Interviewer: The starting design is a nanobody with this sequence: QVQLVESGGGLVQPGGSLRLSCAASGFDFDVYIMNWVRQPPGKGLEWVSGILGIRKFKTYADSVEGRFTIIRDNDKKMVYLQMTSLKTEDTAVYYCAKDLPYPFLTREELEEAVSEGQGTQVTVSS

Its target is a UVR domain-containing protein from Dermacoccaceae: MELEETLAQLRAALNEAMHDRDQPAVMALRTAISALQNAAAVPADGRGGSIEESPSGAGATDVPRHELTPHEVQFIIETEVDLREAEAASCERLGQHERAERLRAEADALAPWTT

The two are predicted to dock like this:
């Protein structure tokens, strides 16, 4: 699925989650959207970690941006789910059951965009 | 303390195969994203491949897609890089690194990640 279609779907889901007052879904969806937007802002020659160093001014819009492939979009979302599932497992081992349940709910909110 | 020990490098001819290994200790290996990073002679660091801890979703740099396979074994705390169809441009020191989600890698993050290992040399030459 292309980046822009994924962002549109995530934003629609975020609006629904906000309306329903589903706090775990709101948190997860905001984070996923931000992660995708941050990844899309990386310059093409900066995949290994280049920071924006360009002074603003004429020509700044000429810098090519890395175009996220559908696989990279998928990887970013899978990472957000993986991190939450991993932290939930850690919380369960520590007896922090309420936090573990919140983290699993966050992961579930992102599940429609995984596989 | 975190330890990542790379091995399995060597000299091979173009078209050959190698399997790199990374033994991990000193951290909760199962939850961390694991990566391979390489430094070709006289060049900067280049991310090669990554694999998620729980979901084990794999991703690869364009230059190695279809030729390299990343594998992890959480029971043994090992990460592998199975390399096939090797080319002279794959010549590099290969490092194992934890906690580097592609594509969010900054140059600083990449440089810091390889400071924990000594790497293993792969040389592809006729």
């Amino acid at each position: 699925m292309e980046l822009e279609e994924t962002l549109a779907q995530l934003r629609a889901a975020l609006n629904e989650a906000m309306h329903d007052r589903d706090q775990p879904a709101v948190m997860a969806l905001r984070t996923a959207i931000s992660a995708l937007q941050n990844a899309a802002a990386v310059p093409a020659d900066g995949r290994g970690g280049s920071i924006e160093e360009s002074p603003s001014g004429a020509g700044a819009t000429d810098v090519p941006r890395h175009e996220l492939t559908p696989h990279e979009v998928q990887f970013i979302i899978e990472t957000e789910v993986d991190l939450r599932e991993a932290e939930a497992a850690s919380c369960e081992r520590l007896g922090q059951h309420e936090r573990a349940e919140r983290l699993r709910a966050e992961a579930d909110a992102l599940a429609p965009w995984t596989t | 303390q975190v330890q990542l020990v790379e091995s399995g490098g060597g000299l091979v001819q173009p078209g050959g195969s190698l399997r790199l290994s990374c033994a991990a200790s000193g951290f909760d290996f199962d939850v961390y994203i694991m990566n391979w990073v390489r430094q070709p002679p006289g060049k900067g660091l280049e991310w090669v491949s990554g694999i998620l801890g729980i979901r084990k979703f794999k991703t690869y740099a364009d230059s190695v897609e279809g030729r390299f396979t990343i594998i992890r074994d959480n029971d043994k705390k090992m990460v592998y890089l199975q390399m096939t169809s090797l080319k002279t441009e794959d010549t590099a020191v290969y490092y194992c690194a934890k906690d580097l989600p592609y594509p969010f890698l900054t140059r600083e993050e990449l440089e810091e990640a390889v400071s924990e290992g000594q790497g293993t040399q792969v040389t592809v030459s006729s």

With each chain numbered sequentially, not by an antibody scheme, how does the binder sit?

Designer: The structures and outcomes are all predictions, with no measured affinities behind them. Binder residues 52 to 59 lie along a target helix, with L52, F57 and T59 around the target's F75, and R55 forming salt bridges to its E78 and E85. The binder's Y102, P103 and F104 make a second patch.

Interviewer: What do L52N, G53A and T106A do together?

Designer: They are computed to be about neutral, so the parent sequence, our best so far, stays. L52 touches target F75, E78, T79 and D82, whereas asparagine keeps only D82. A53 gains a backbone hydrogen bond to target D82, and position 106 contributes little either way. The pose shifts and binder Y102 changes partners, so gains may offset losses.

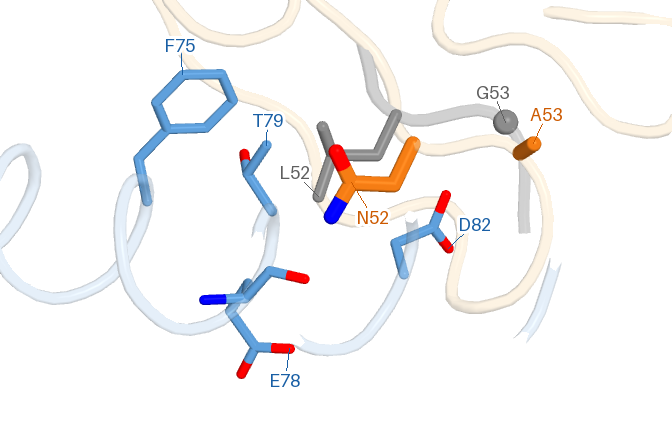
L52N and G53A beside target F75, E78, T79 and D82, with old side chains gray, new ones orange and target residues blue. These views use one predicted model apiece and draw its polar contacts as dashes; only those that persist from model to model count as bonds in the text.

Interviewer: And T59I?

Designer: It is computed to be favorable and joins the parent sequence. Threonine meets only target F75, while isoleucine also reaches H71 and E72. The larger nonpolar side chain probably covers this patch better, outweighing a few contacts lost elsewhere.

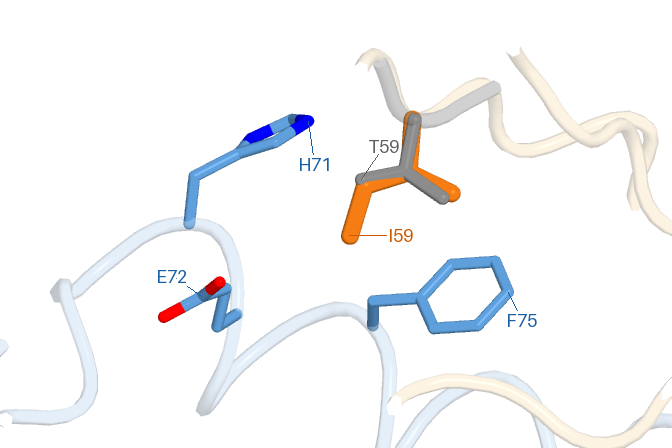
T59I with target H71, E72 and F75.

Interviewer: What about I33V?

Designer: Predicted binding is essentially unchanged, and the substitution is not kept. Isoleucine only grazes target T79, and valine has no stable contact, so there seems little to lose.

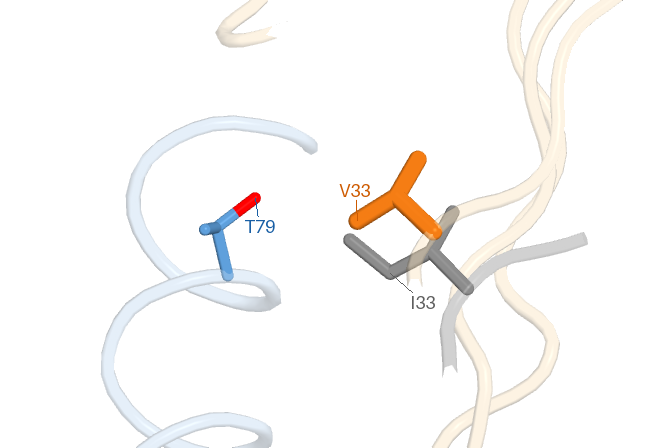
I33V near target T79.

Interviewer: How does K58T fare?

Designer: This variant is expected to be a stronger binder and becomes the parent sequence. Both residues make a backbone hydrogen bond with target H71, and binder Y102 loses its packing against target E72. The contacts don't explain the gain.

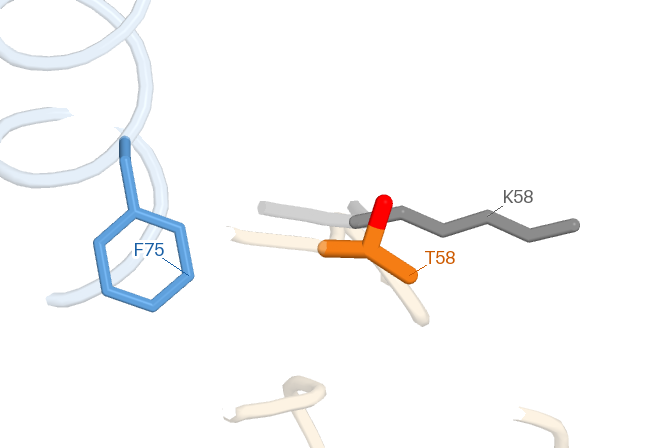
K58T near target F75.

Interviewer: What happens with L52T?

Designer: That is computed to be favorable, and it carries forward. Threonine gives up target E78 and T79, but keeps F75 and D82 and adds a hydrogen bond to D82. Binder I33 now rests against target T79. Threonine's methyl and hydroxyl groups plausibly suit a spot between an aromatic ring and an acid; asparagine, in its combination, loses the ring.

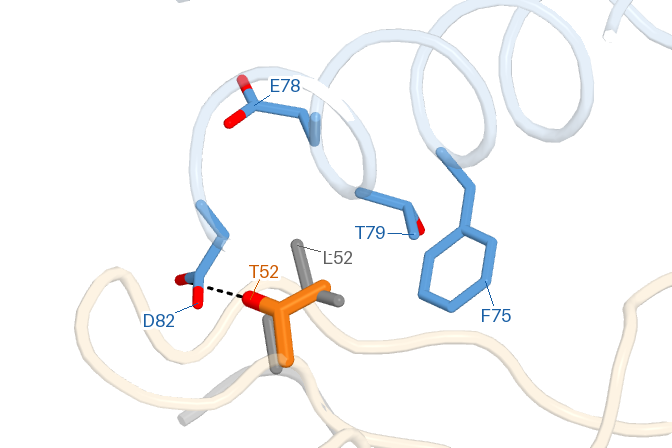
L52T among target F75, E78, T79 and D82.

Interviewer: And L105F?

Designer: It is computed to make little difference, so leucine stays. Leucine brushes target G49 and S50, while phenylalanine lies against G48 and G49. Glycines may offer too little surface to reward a ring.

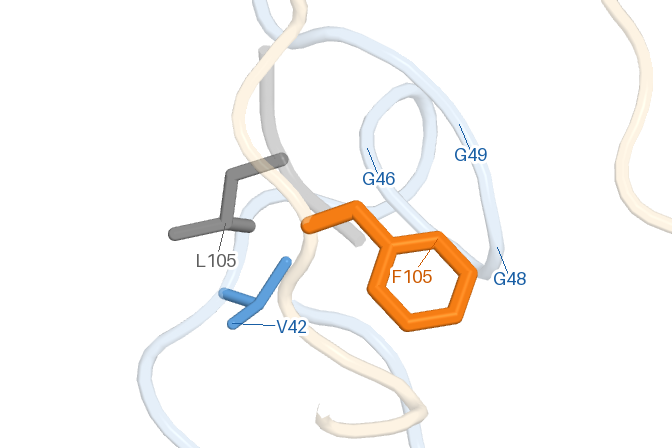
L105F with target V42, G46, G48 and G49.

Interviewer: What does I54L do?

Designer: The variant is expected to be a weaker binder and is set aside. Leucine keeps the backbone hydrogen bond to target D82 and the contacts with E85 and A86. However, binder R55 loses target V81 and its salt bridge to E85, and binder E108 comes near the like-charged target E52. The altered branching may unsettle the neighboring arginine.

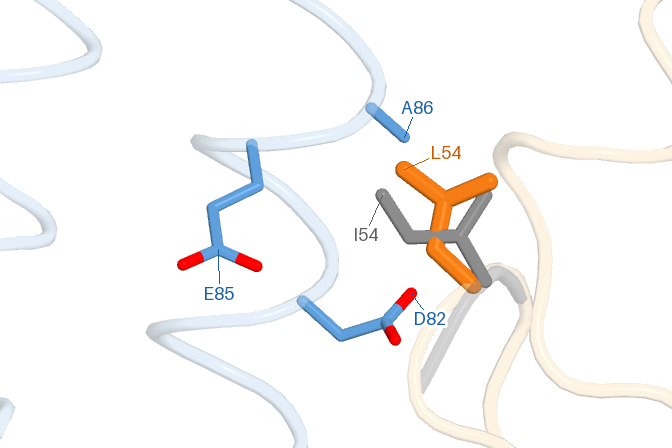
I54L beside target D82, E85 and A86.

Interviewer: How about R55K?

Designer: It is computed to be strongly unfavorable, so arginine stays. Arginine bridges target E78 and E85, lies against V81 and D82, and hydrogen-bonds to T114. Lysine retains only the E78 salt bridge and the backbone bond to D82. Binder T52 also loses its hydrogen bond to target D82. Charge alone is apparently insufficient: arginine's broad guanidinium group can engage several partners at once.

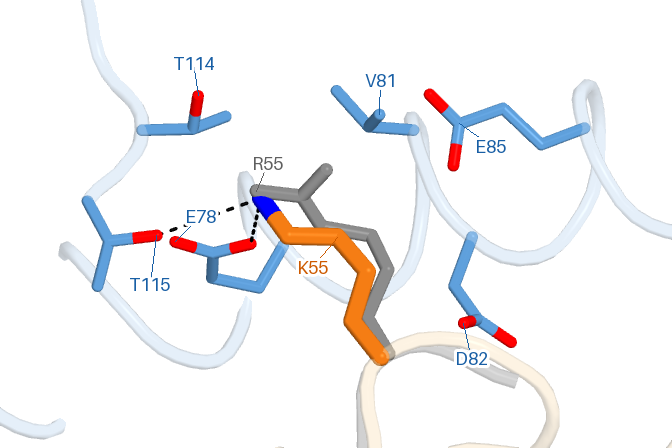
R55K with target E78, V81, D82, E85, T114 and T115.

Interviewer: What about I59T?

Designer: A much weaker binder is expected, and isoleucine is retained. Restoring threonine keeps target F75 but gives up H71 and E72, which supports the idea that this position needs nonpolar reach.

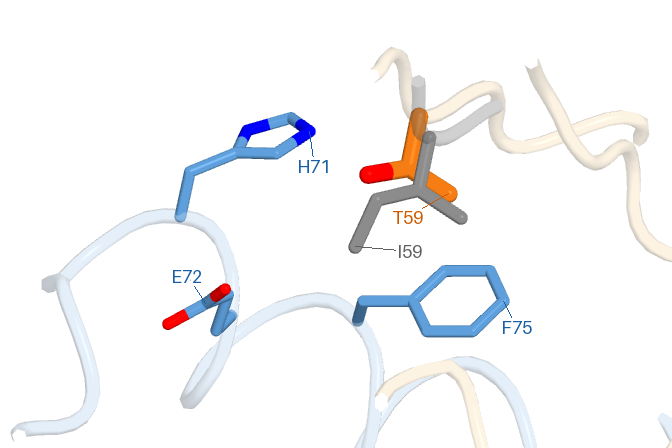
I59T beside target H71, E72 and F75.

Interviewer: Suppose V31F, T52L and I59T come together?

Designer: The combination is computed to be very unfavorable and is dropped. F31 extends from target A86 to A89 and R93, but L52 cannot make threonine's hydrogen bond to target D82, and T59 loses target E72. The pose shifts, and binder T58 and Y102 lose hydrogen bonds. Two substitutions undo earlier gains, which could account for the result; the effect of F31 is not isolated.

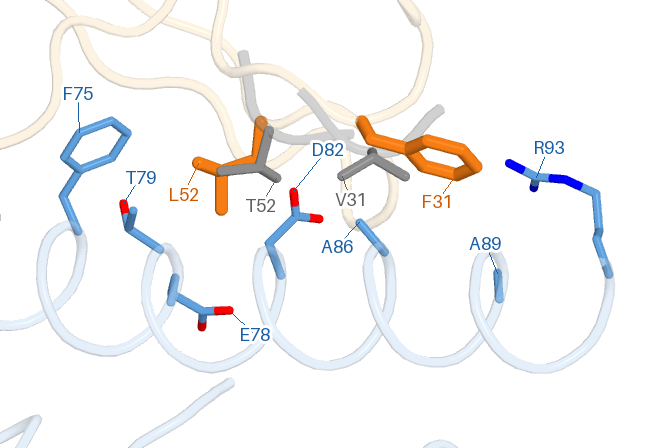
T52L and V31F with target F75, E78, T79, D82, A86, A89 and R93.

Interviewer: And R55L, F57P and F104Q?

Designer: This variant is expected to be a far weaker binder and goes no further. It has no reliably predicted placement, so its contacts cannot be described. In the parent sequence, R55 holds the target's glutamates, F57 lies across target H71, Q74, F75 and E78, and F104 has no consistent partner. Removing the charge and the F57 ring probably hurts, and proline may distort the backbone, but the effects cannot be separated.

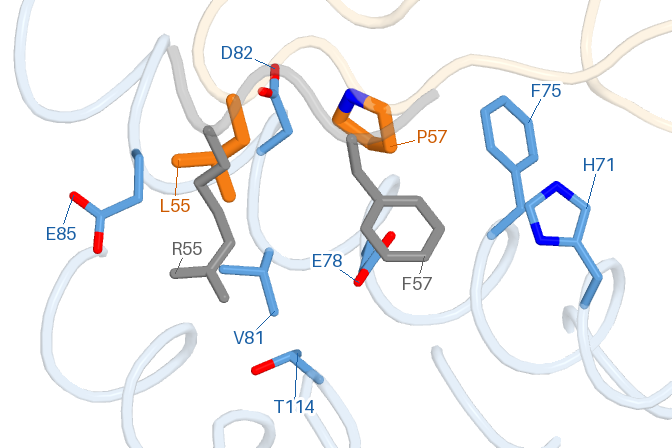
R55L and F57P with target H71, F75, E78, V81, D82, E85 and T114.

Interviewer: What comes of D28E?

Designer: It is computed to be roughly neutral, and aspartate stays. A salt bridge with target R93 gives way to a hydrogen bond with S90, suggesting that the bridge is replaceable.

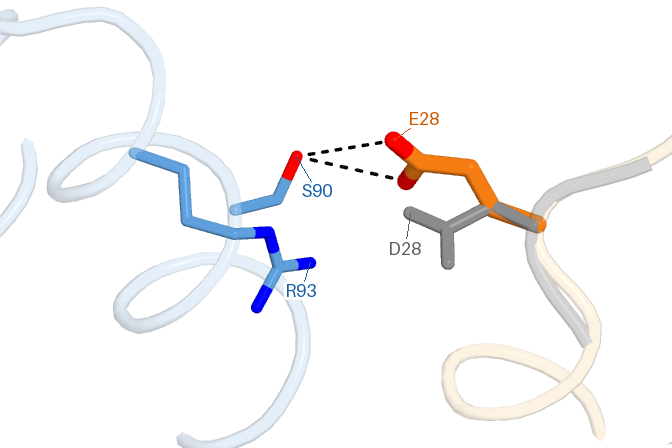
D28E near target S90 and R93.

Interviewer: How do G53K, Y102F and T106Y fare?

Designer: Together they are computed to be highly unfavorable, and none is kept. K53 preserves the backbone bond to target D82 and adds A86. F102 gains target I76 but, lacking the hydroxyl, loses the hydrogen bond to E72. Y106 newly reaches target V42 and R47. The pose shifts, and binder T52 loses its bond to target D82. The added packing may not repay the lost hydrogen bonds, though no single substitution can be blamed.

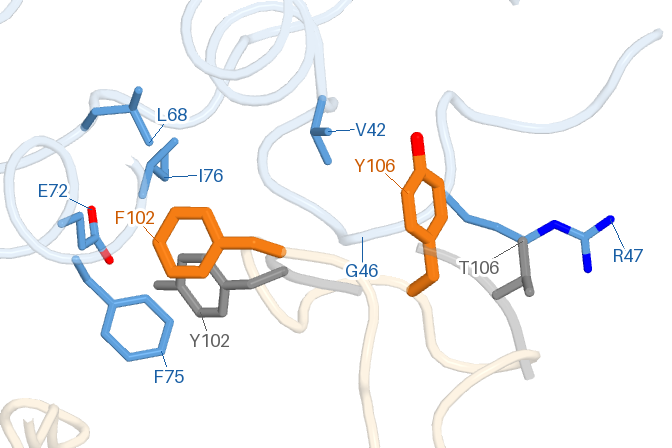
Y102F and T106Y with target V42, G46, R47, L68, E72, F75 and I76.

Interviewer: What about D30N, V31L and I33V?

Designer: That variant is expected to be a stronger binder, and all three enter the parent sequence. Position 30 remains marginal to the interface. L31 keeps target A86 and adds E87, while position 33 trades target T79 for F75. Binder P103 also gains target H66 and I76. I33V alone is neutral in an earlier background, hinting that the other two matter, but the credit belongs to the set.

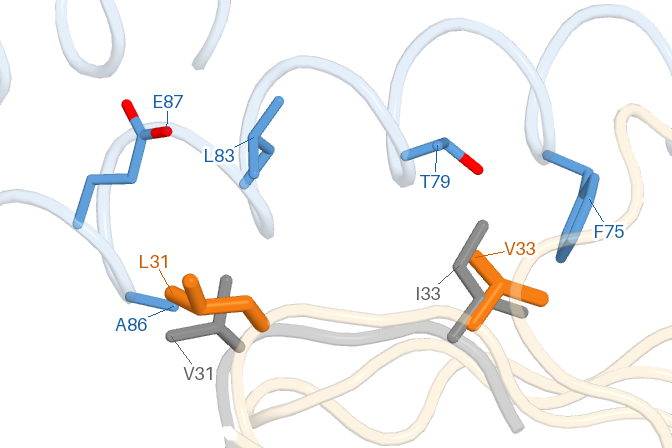
V31L and I33V with target F75, T79, L83, A86 and E87.

Interviewer: And V33W?

Designer: It is computed to be strongly unfavorable, so valine stays. Both residues touch target F75, and binder P103 loses target H66. That modest change hardly explains so large a drop. Tryptophan may be too bulky where valine and isoleucine both fit.

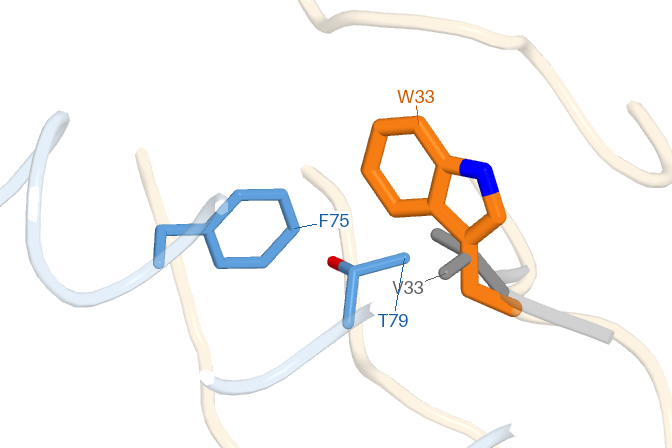
V33W beside target F75 and T79.

Interviewer: Which variant ranks highest overall?

Designer: The one carrying D30N, V31L, I33V, L52T, K58T and T59I. It is expected to be a far stronger binder than the starting design, and its interface is confidently predicted. Its sequence is: QVQLVESGGGLVQPGGSLRLSCAASGFDFNLYVMNWVRQPPGKGLEWVSGITGIRKFTIYADSVEGRFTIIRDNDKKMVYLQMTSLKTEDTAVYYCAKDLPYPFLTREELEEAVSEGQGTQVTVSS

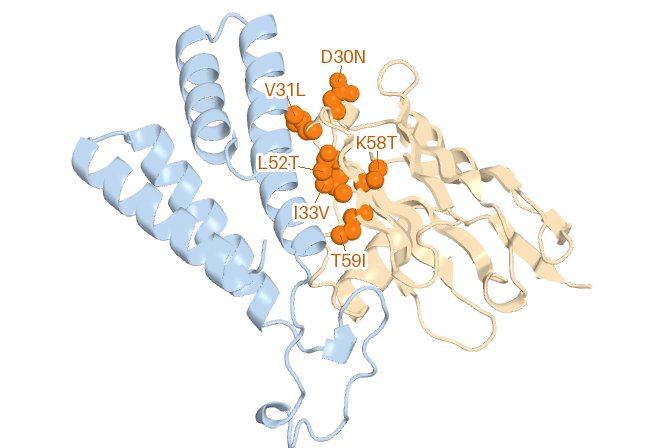
The whole final complex, with the target pale blue, the binder pale orange and side chains that differ from the start as orange spheres.

Interviewer: So what does this target want from a binder?

Designer: The predictions favor a close fit to the target's helical face from H71 to E87. Its acidic stretch calls for arginine at binder position 55, spanning target E78 and E85, and threonine at 52, which joins the backbone of binder G53 and I54 in hydrogen bonding to target D82.

Around target F75, they favor nonpolar binder side chains: isoleucine at 59, the retained ring at 57 and a modest aliphatic residue at 33. Binder Y102 adds a hydrogen bond to target E72, while binder P103, F104 and L31 extend the packing. Threonine is preferred to lysine at 58, for unclear reasons.

The predictions argue against lysine at binder position 55, leucine at 54, threonine at 59 and tryptophan at 33, and against combinations that add bulk while sacrificing the hydrogen bonds to target D82 and E72.